The target is tryptophan synthase from Bacillota: MSVKIIGYLSFGYPTIEKSIERADIYIKAGCDFLEVDFPTDNAYLDSDFIGGRMKAAMEACDDFDKYFKGIETLKEKYPNTPIILLAYEHTIKAIGVEKFIKRCKELETYDLIMVGLENEDIKNQLIKEGIKISCWVPFDLPEENVTSALASNGFVYLQSKSGGKEKEGYETLDKCIKYLRERGIKNPIYCGVGVSTREDIVRIEKAGADAAFIGSALLKQETDEDIINYIQSLKSN

The starting binder is a nanobody, numbered sequentially: QLQLVESGGGLVQAGGSMRLSCAASRNLSGYLQGWHRQAPGKQRELVAKIYGDITSYADSVKGRFTISRDNTKNTVYLQMNSLKVEDTAVYYCAAADGGGTRLYWGQGTQVTVSS

Structure prediction before any mutation:
Amino acid sequence: MSVKIIGYLSFGYPTIEKSIERADIYIKAGCDFLEVDFPTDNAYLDSDFIGGRMKAAMEACDDFDKYFKGIETLKEKYPNTPIILLAYEHTIKAIGVEKFIKRCKELETYDLIMVGLENEDIKNQLIKEGIKISCWVPFDLPEENVTSALASNGFVYLQSKSGGKEKEGYETLDKCIKYLRERGIKNPIYCGVGVSTREDIVRIEKAGADAAFIGSALLKQETDEDIINYIQSLKSN
Amino acid sequence: QLQLVESGGGLVQAGGSMRLSCAASRNLSGYLQGWHRQAPGKQRELVAKIYGDITSYADSVKGRFTISRDNTKNTVYLQMNSLKVEDTAVYYCAAADGGGTRLYWGQGTQVTVSS
């Protein structure tokens, strides 16, 4: 299977140590990349399920230095497993933008999904310092998002399924990816949102995507055995 | 560019009801949509959000406010019942793409609840 599986880690839930143990199981099961969030008690753009986990993580530990130390531990344990960071703009501000950049450089971890962007100056400062910020592209390929993706230094975060509207002539995921490549997109294309089954993964792979994000469906697996079985079912040969 | 236009605000007596509408310039299936509010001298706060069929509310409005969506009209609604003076604020429609990376805002509509 050529498409990579990116497993979402509710980092710090229920504790940083427990979330690192969960990452051990993800990697053992064959997860290719980790998506590692910085939690917030104000996850206004996430579901109650995800946001509740972020709030609980903050209640257990609100010291972001410990979250960076946890990421350091993951990098030491799994030096060949790419980590994609996720953070709200307000969390990056709370850490301090310069401190955030410094710690990312120290950890050699540069891929970022930035959530709740309101201040372009912060985004531009991060990019200037080498942080690679993903660019979301909806399934119907709005020109604004495609243009932003062409200018982006990060991966394209492509919506994996139609939400009820398609670009005429580009109604399937393979056509969406072809369109983006024809427009000049050379960065990796990672598909997400609503990806949960082997059928989804096969469709994404056949469409020519580089990776697939698995979020809530993976988080809902509670035991080590359930996590392993679920990830293995996505990677069936 | 995506445009969000709020309507339906105004003056209402405490205990009354009001419905806000947010029309989008294009289909926002796959987007997280919501309502935020900002009272004078306070930070903007989330009031209600909707993603697909899943809704969520701030504790201060649970049971009184209802968010709903009509994808055929590209419109999101906020039904506000049992209004209180503390609900007085400028109400903003917001949308975020499914990745949550880009946040779009309307211009806001004033809701004033008089005692």

All structures and outcomes here are computed predictions, and none has been tested in an experiment.

The first step mutates the binder's lysine 49 to isoleucine and glycine 100 to tryptophan, which should make binding far weaker. Lys49 hydrogen-bonds to the target backbone at Ala43, Tyr44 and Asp46, and Gly100 pairs backbones with target Gly116. Isoleucine's side chain cannot form such bonds and tryptophan may not fit, but the variant has no reliable pose to test either idea.

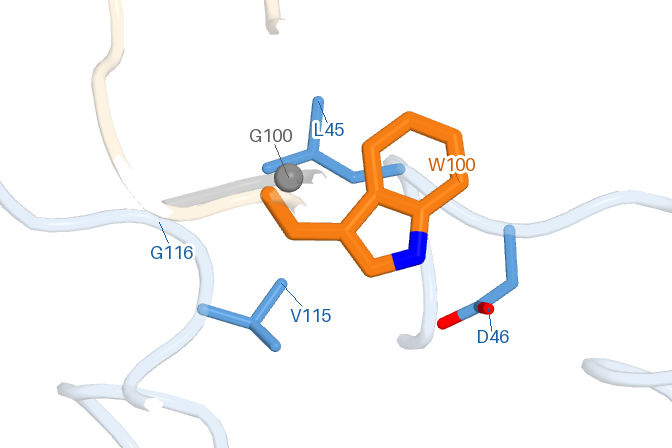
Glycine 100 to tryptophan, laid onto the parent's pose, with the old residue gray, the new one orange and target Leu45, Asp46 and Gly116 blue. Each close-up shows one of several predicted models, with close polar atoms joined by dashes; the description keeps to bonds found in a majority of the models.

In the variant with serine 56 to phenylalanine and threonine 101 to aspartate, the binder's predicted hold is weaker. Ser56 hydrogen-bonds to target Asp48, while Thr101 rests against target Met114 and pairs backbones with Leu117. The new pose is uncertain, though losing a hydroxyl or placing a charge beside methionine could each be costly.

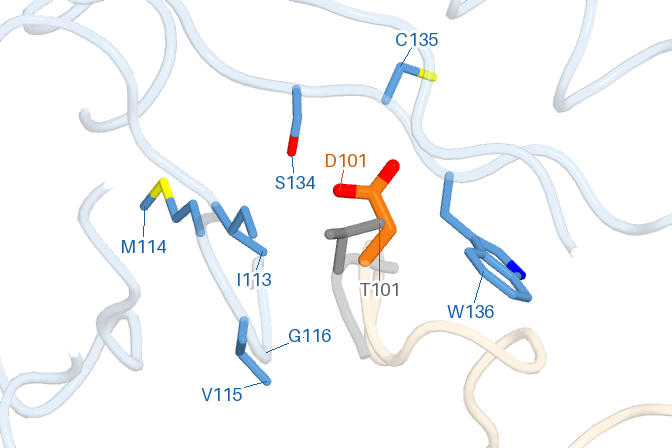
Threonine 101 to aspartate, with target Met114, Gly116 and Trp136.

Against the parent, aspartate 97 to leucine with arginine 102 to threonine is predicted to leave a far poorer binder. Asp97 lies against target Trp136, and Arg102 forms a salt bridge with target Glu120. Either loss could matter, but this variant cannot be placed with confidence.

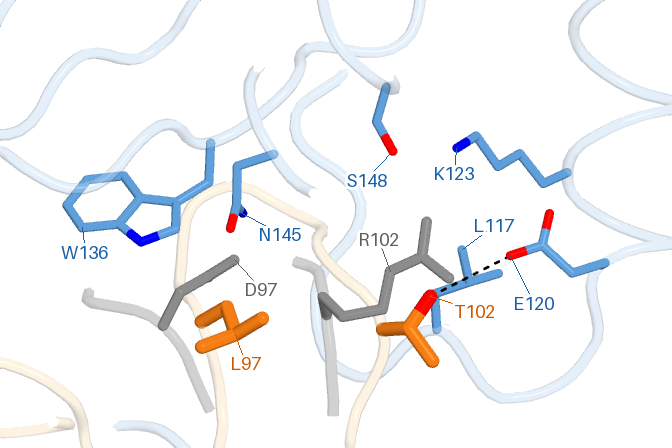
Aspartate 97 to leucine and arginine 102 to threonine, with target Glu120, Lys123 and Trp136.

For the binder carrying serine 29 to threonine and glycine 98 to alanine, modelled association is on par with the parent. Thr29 loses serine's hydrogen bond to target Gly163, while Ala98 settles against target Trp136. These and other gains and losses appear to cancel, and the starting design remains the parent.

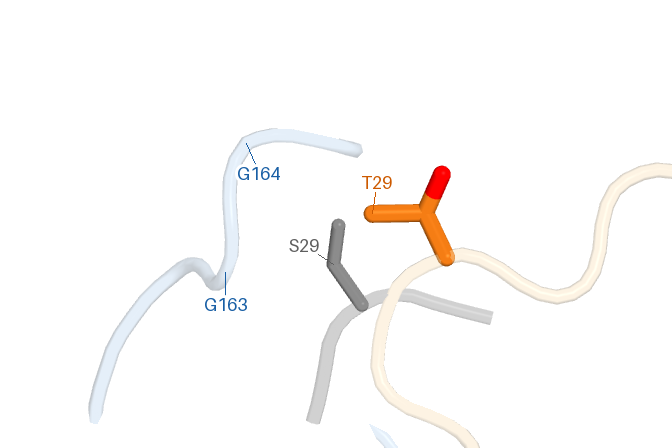
Serine 29 to threonine, beside target Gly163 and Gly164.

With tyrosine 51 to arginine, the binder is expected to associate more readily, and this variant becomes the parent. The contacts do not explain why. Tyr51 only grazes target Val193, Arg51 only grazes target Leu45, and the binder's CDR1 loop loses contact with target Pro138, Pro142 and Lys165.

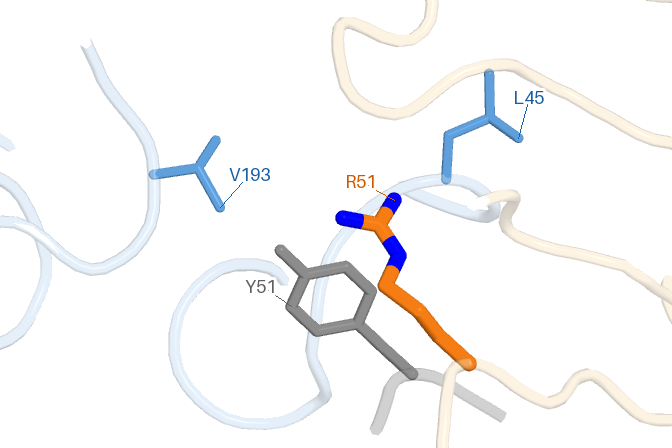
Tyrosine 51 to arginine, with target Leu45 and Val193.

The next step changes glycine 30 to aspartate and arginine 102 to lysine. The predicted outcome is an improvement, and both are kept. Asp30 reaches target Gly163, where glycine had no stable partner. Lys102 preserves the salt bridge that Arg102 makes in this parent, now with target Glu144, and binder Leu103 gains contact with target Leu45. Either mutation could be responsible.

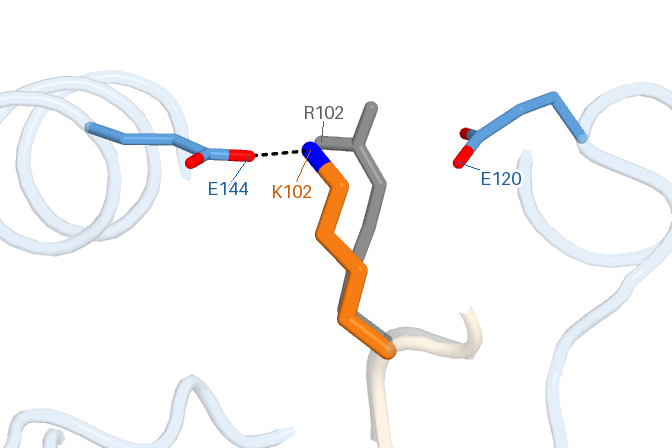
Arginine 102 to lysine, with target Glu120 and Glu144.

Adding glycine 100 to lysine and leucine 103 to valine should make binding tighter, and this pair also carries forward. Lys100 keeps the backbone bond to target Gly116, lies against Leu45 and forms a salt bridge with Asp46. Val103 gives up leucine's contact with target Glu118, but still touches Tyr44, Leu45 and Gly116 and adds a backbone bond to Leu117.

Nearby, binder Thr101 gains a backbone bond to target Gly116, and binder Trp105 meets target Tyr44 and hydrogen-bonds to Glu118, although binder Asp30 loses its contact. Together, the mutations seem to seat the CDR3 loop more snugly.

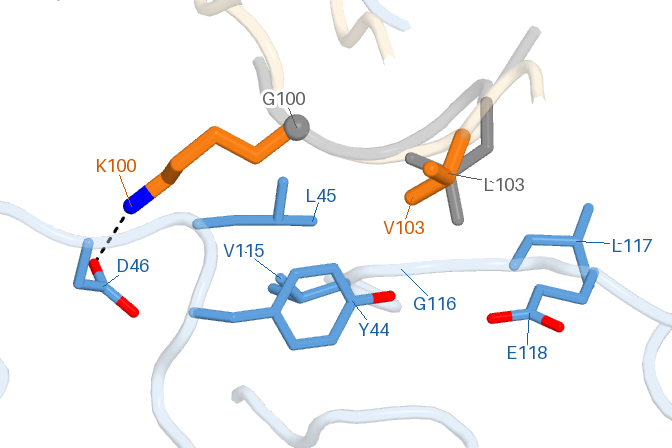
Glycine 100 to lysine and leucine 103 to valine, with target Tyr44 to Asp46 and Val115 to Glu118.

In the tyrosine 31 to phenylalanine variant, the computed hold on the target is about the same. Neither ring makes lasting contact, so the hydroxyl seems dispensable. Binder Trp105 slips off target Tyr44 at no evident cost, and the parent stays.

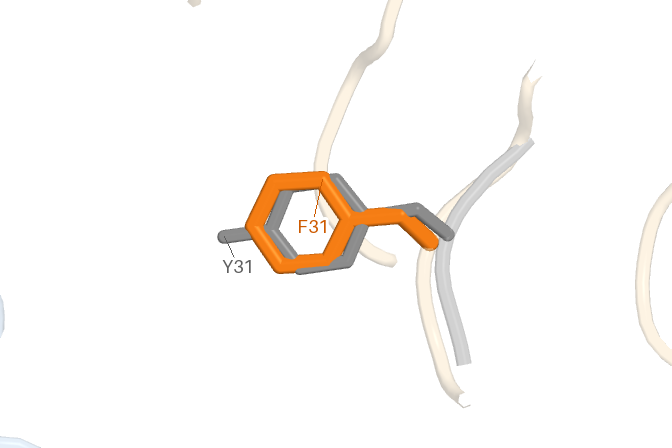
Tyrosine 31 to phenylalanine, with no target residue near enough to draw.

Compared with the parent, lysine 49 to arginine with serine 56 to glutamate is predicted to give a poorer binder. Arg49 keeps the bonds to the target backbone at Tyr44 and Asp46. Glu56 bonds to the backbone of target Asp48 but brings a negative charge close to that acidic residue. Repulsion is a plausible cause, as is the loss of contact between target Tyr44 and binder Leu46 and Val103.

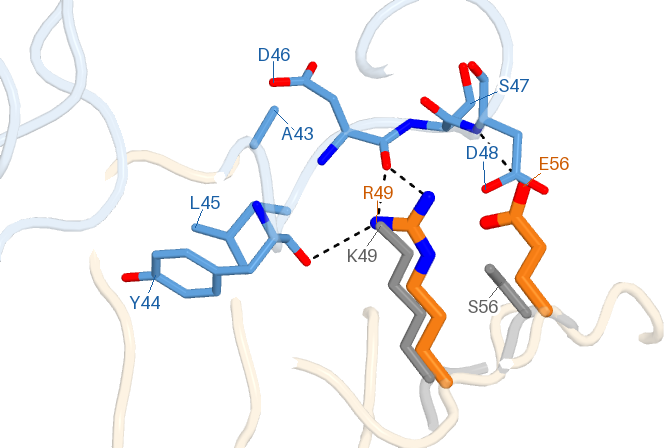
Lysine 49 to arginine and serine 56 to glutamate, along target Ala43 to Asp48.

For the binder with glycine 99 to valine and lysine 102 to tyrosine, predicted association is less favorable than the parent's. Both old residues only brush the target. Val99 now presses against target Trp136 and Tyr157, while Tyr102 touches target Leu117 and hydrogen-bonds to Glu120 and Lys123. However, binder Val103 loses its backbone bond to Leu117, suggesting that the new contacts disturb the loop's fit.

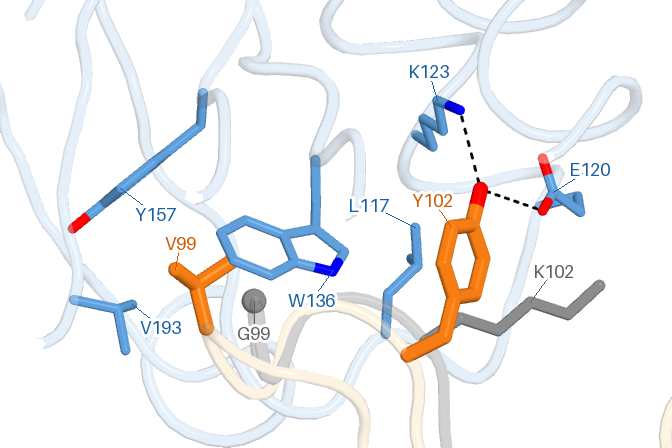
Glycine 99 to valine and lysine 102 to tyrosine, with target Leu117, Glu120, Trp136 and Tyr157.

With glutamine 33 to methionine and lysine 100 to leucine, the binder should associate about as readily as the parent, which is retained. Position 33 has no regular partner either way. Leu100 loses the salt bridge to target Asp46 but keeps the Leu45 contact and the Gly116 backbone bond. This suggests that lysine's hydrocarbon stem matters more here than its charged tip.

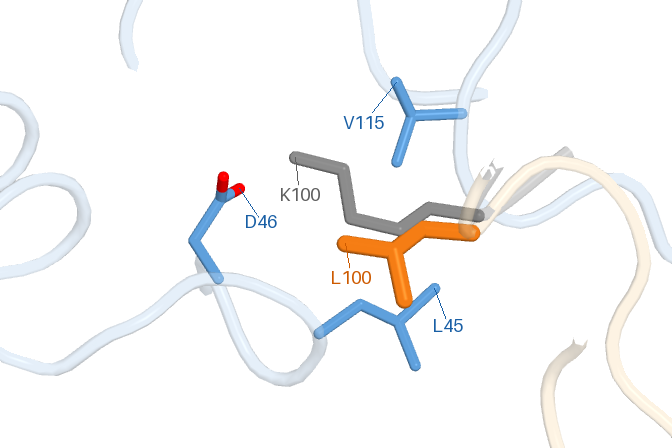
Lysine 100 to leucine, with target Leu45, Asp46 and Val115.

Another step changes lysine 49 to phenylalanine and serine 56 to tyrosine. The result is a steep decline in predicted binding. Phe49 hardly reaches target Tyr44, Tyr56 leans on target Ser47, and the hydrogen bonds from both positions are gone. Binder Leu46 also parts from Tyr44. Aromatic bulk looks like a poor substitute for well-placed hydrogen-bond donors along this target loop.

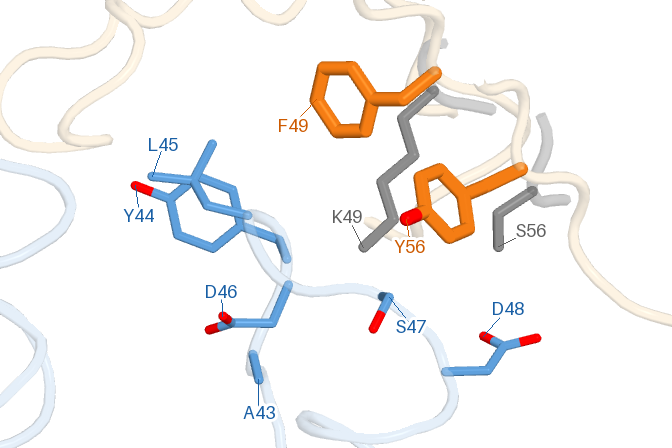
Lysine 49 to phenylalanine and serine 56 to tyrosine, along target Ala43 to Asp48.

Introducing glycine 99 to glutamine alone should weaken binding. Where glycine skims target Trp136, Gln99 lies against both Trp136 and Tyr157 and hydrogen-bonds to the latter. Those added contacts do not account for the decline. Perhaps the binder's loop needs a backbone shape that glycine adopts most easily.

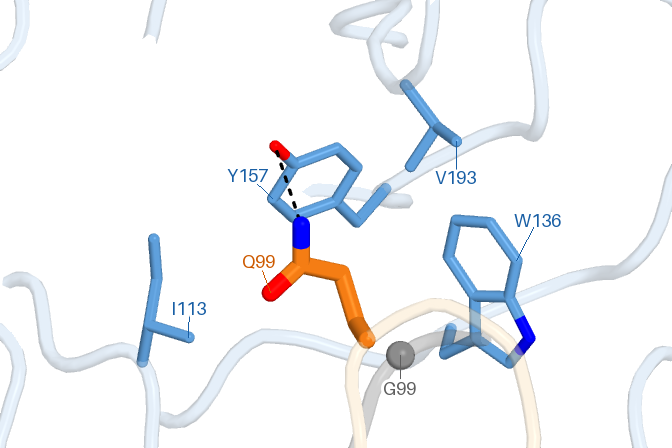
Glycine 99 to glutamine, with target Ile113, Trp136 and Tyr157.

In the variant with alanine 96 to proline and lysine 100 to glycine, the modelled hold is far weaker. Pro96 touches target Leu45 as alanine does, but Gly100 loses Leu45 and Asp46, keeping only its backbone bond. Binder Lys49 also trades its bond to target Tyr44 for a salt bridge with Asp48. Both the missing side chain and proline's rigidity may contribute.

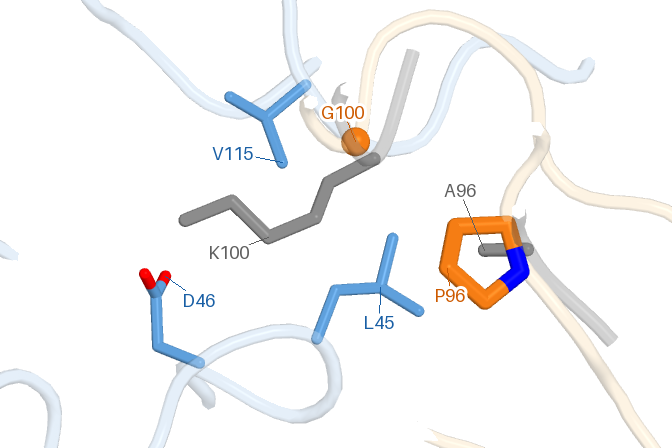
Alanine 96 to proline and lysine 100 to glycine, with target Leu45, Asp46 and Val115.

Against the parent, aspartate 97 to valine is predicted to leave a much poorer binder. Asp97 sits against target Trp136, whereas Val97 finds no consistent contact. A hydrophobic residue might seem a natural neighbor for tryptophan, but aspartate's shape or polarity apparently suits this spot better, which also fits the earlier step involving leucine.

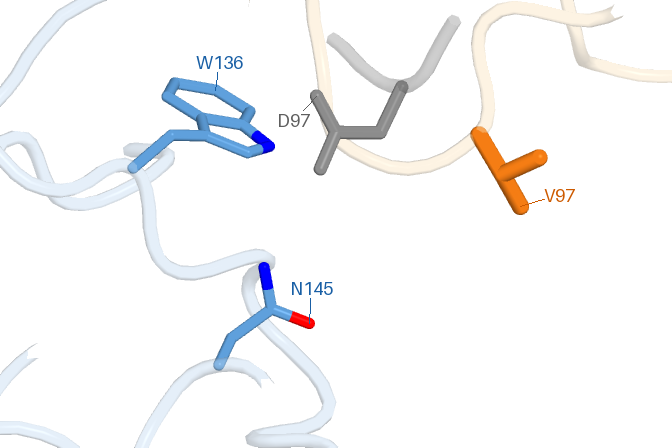
Aspartate 97 to valine, with target Trp136 and Asn145.

For the binder carrying serine 56 to tyrosine and glycine 99 to glutamate, computed association is disfavored relative to the parent. Tyr56 touches target Asp48 without serine's hydrogen bond, and Glu99 sits near the like charge of target Asp46. Binder Lys100 leaves target Leu45, Asp46 and Gly116 for Leu86, Ile113 and Tyr157, suggesting that CDR3 has been displaced.

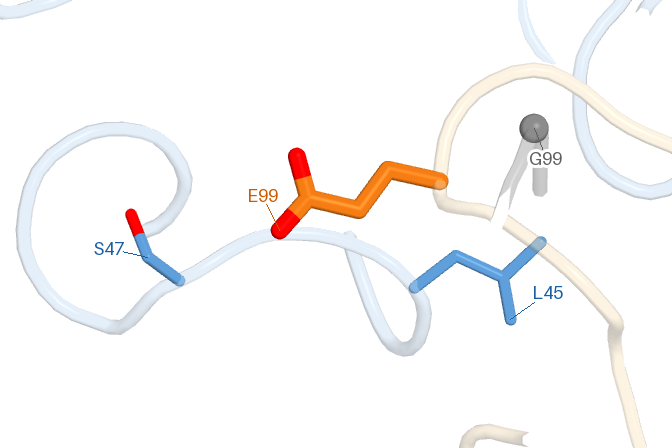
Glycine 99 to glutamate, with the parent laid onto the new pose beside target Leu45 and Ser47.

The best design overall combines tyrosine 51 to arginine, glycine 30 to aspartate, arginine 102 to lysine, glycine 100 to lysine and leucine 103 to valine. It is predicted to bind far better than the starting nanobody, with a confidently modelled interface.

Its sequence is: QLQLVESGGGLVQAGGSMRLSCAASRNLSDYLQGWHRQAPGKQRELVAKIRGDITSYADSVKGRFTISRDNTKNTVYLQMNSLKVEDTAVYYCAAADGGKTKVYWGQGTQVTVSS

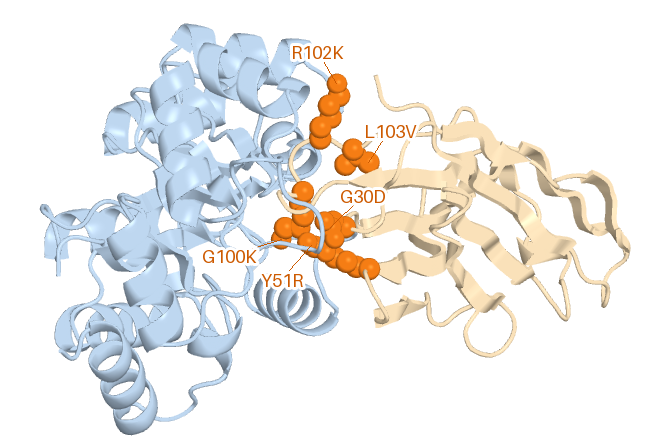
The whole final complex, with the target pale blue, the binder pale orange and side chains that differ from the start as orange spheres.

The predictions favor a binder that grips the target loop from Tyr44 to Asp48 with both nonpolar contacts and hydrogen bonds. Binder Leu32, Ala96, Lys100 and Val103 surround target Leu45, while binder His36, Leu46, Val103 and Trp105 meet target Tyr44. Lysine at binder position 49 and a small hydroxyl side chain at 56 supply hydrogen bonds. Every variant replacing either fares worse, although neither is mutated alone.

They also favor a CDR3 whose backbone, at positions 100, 101 and 103, pairs with target Gly116 and Leu117. Position 100 seems to want a side chain that reaches target Leu45, whether lysine or leucine, and valine fits at 103. Near target Trp136, single mutations support keeping aspartate at 97 and glycine at 99. Binder Arg26 and Tyr104 add polar contacts with target Glu144, as Trp105 does with target Glu118.

The models argue against aromatic rings at binder positions 49 and 56, hydrophobic replacements at 97, larger residues at 99 and new negative charges near target Asp46 or Asp48. Extra side-chain contacts are no guarantee of better predicted binding, especially when backbone hydrogen bonds are lost along the way.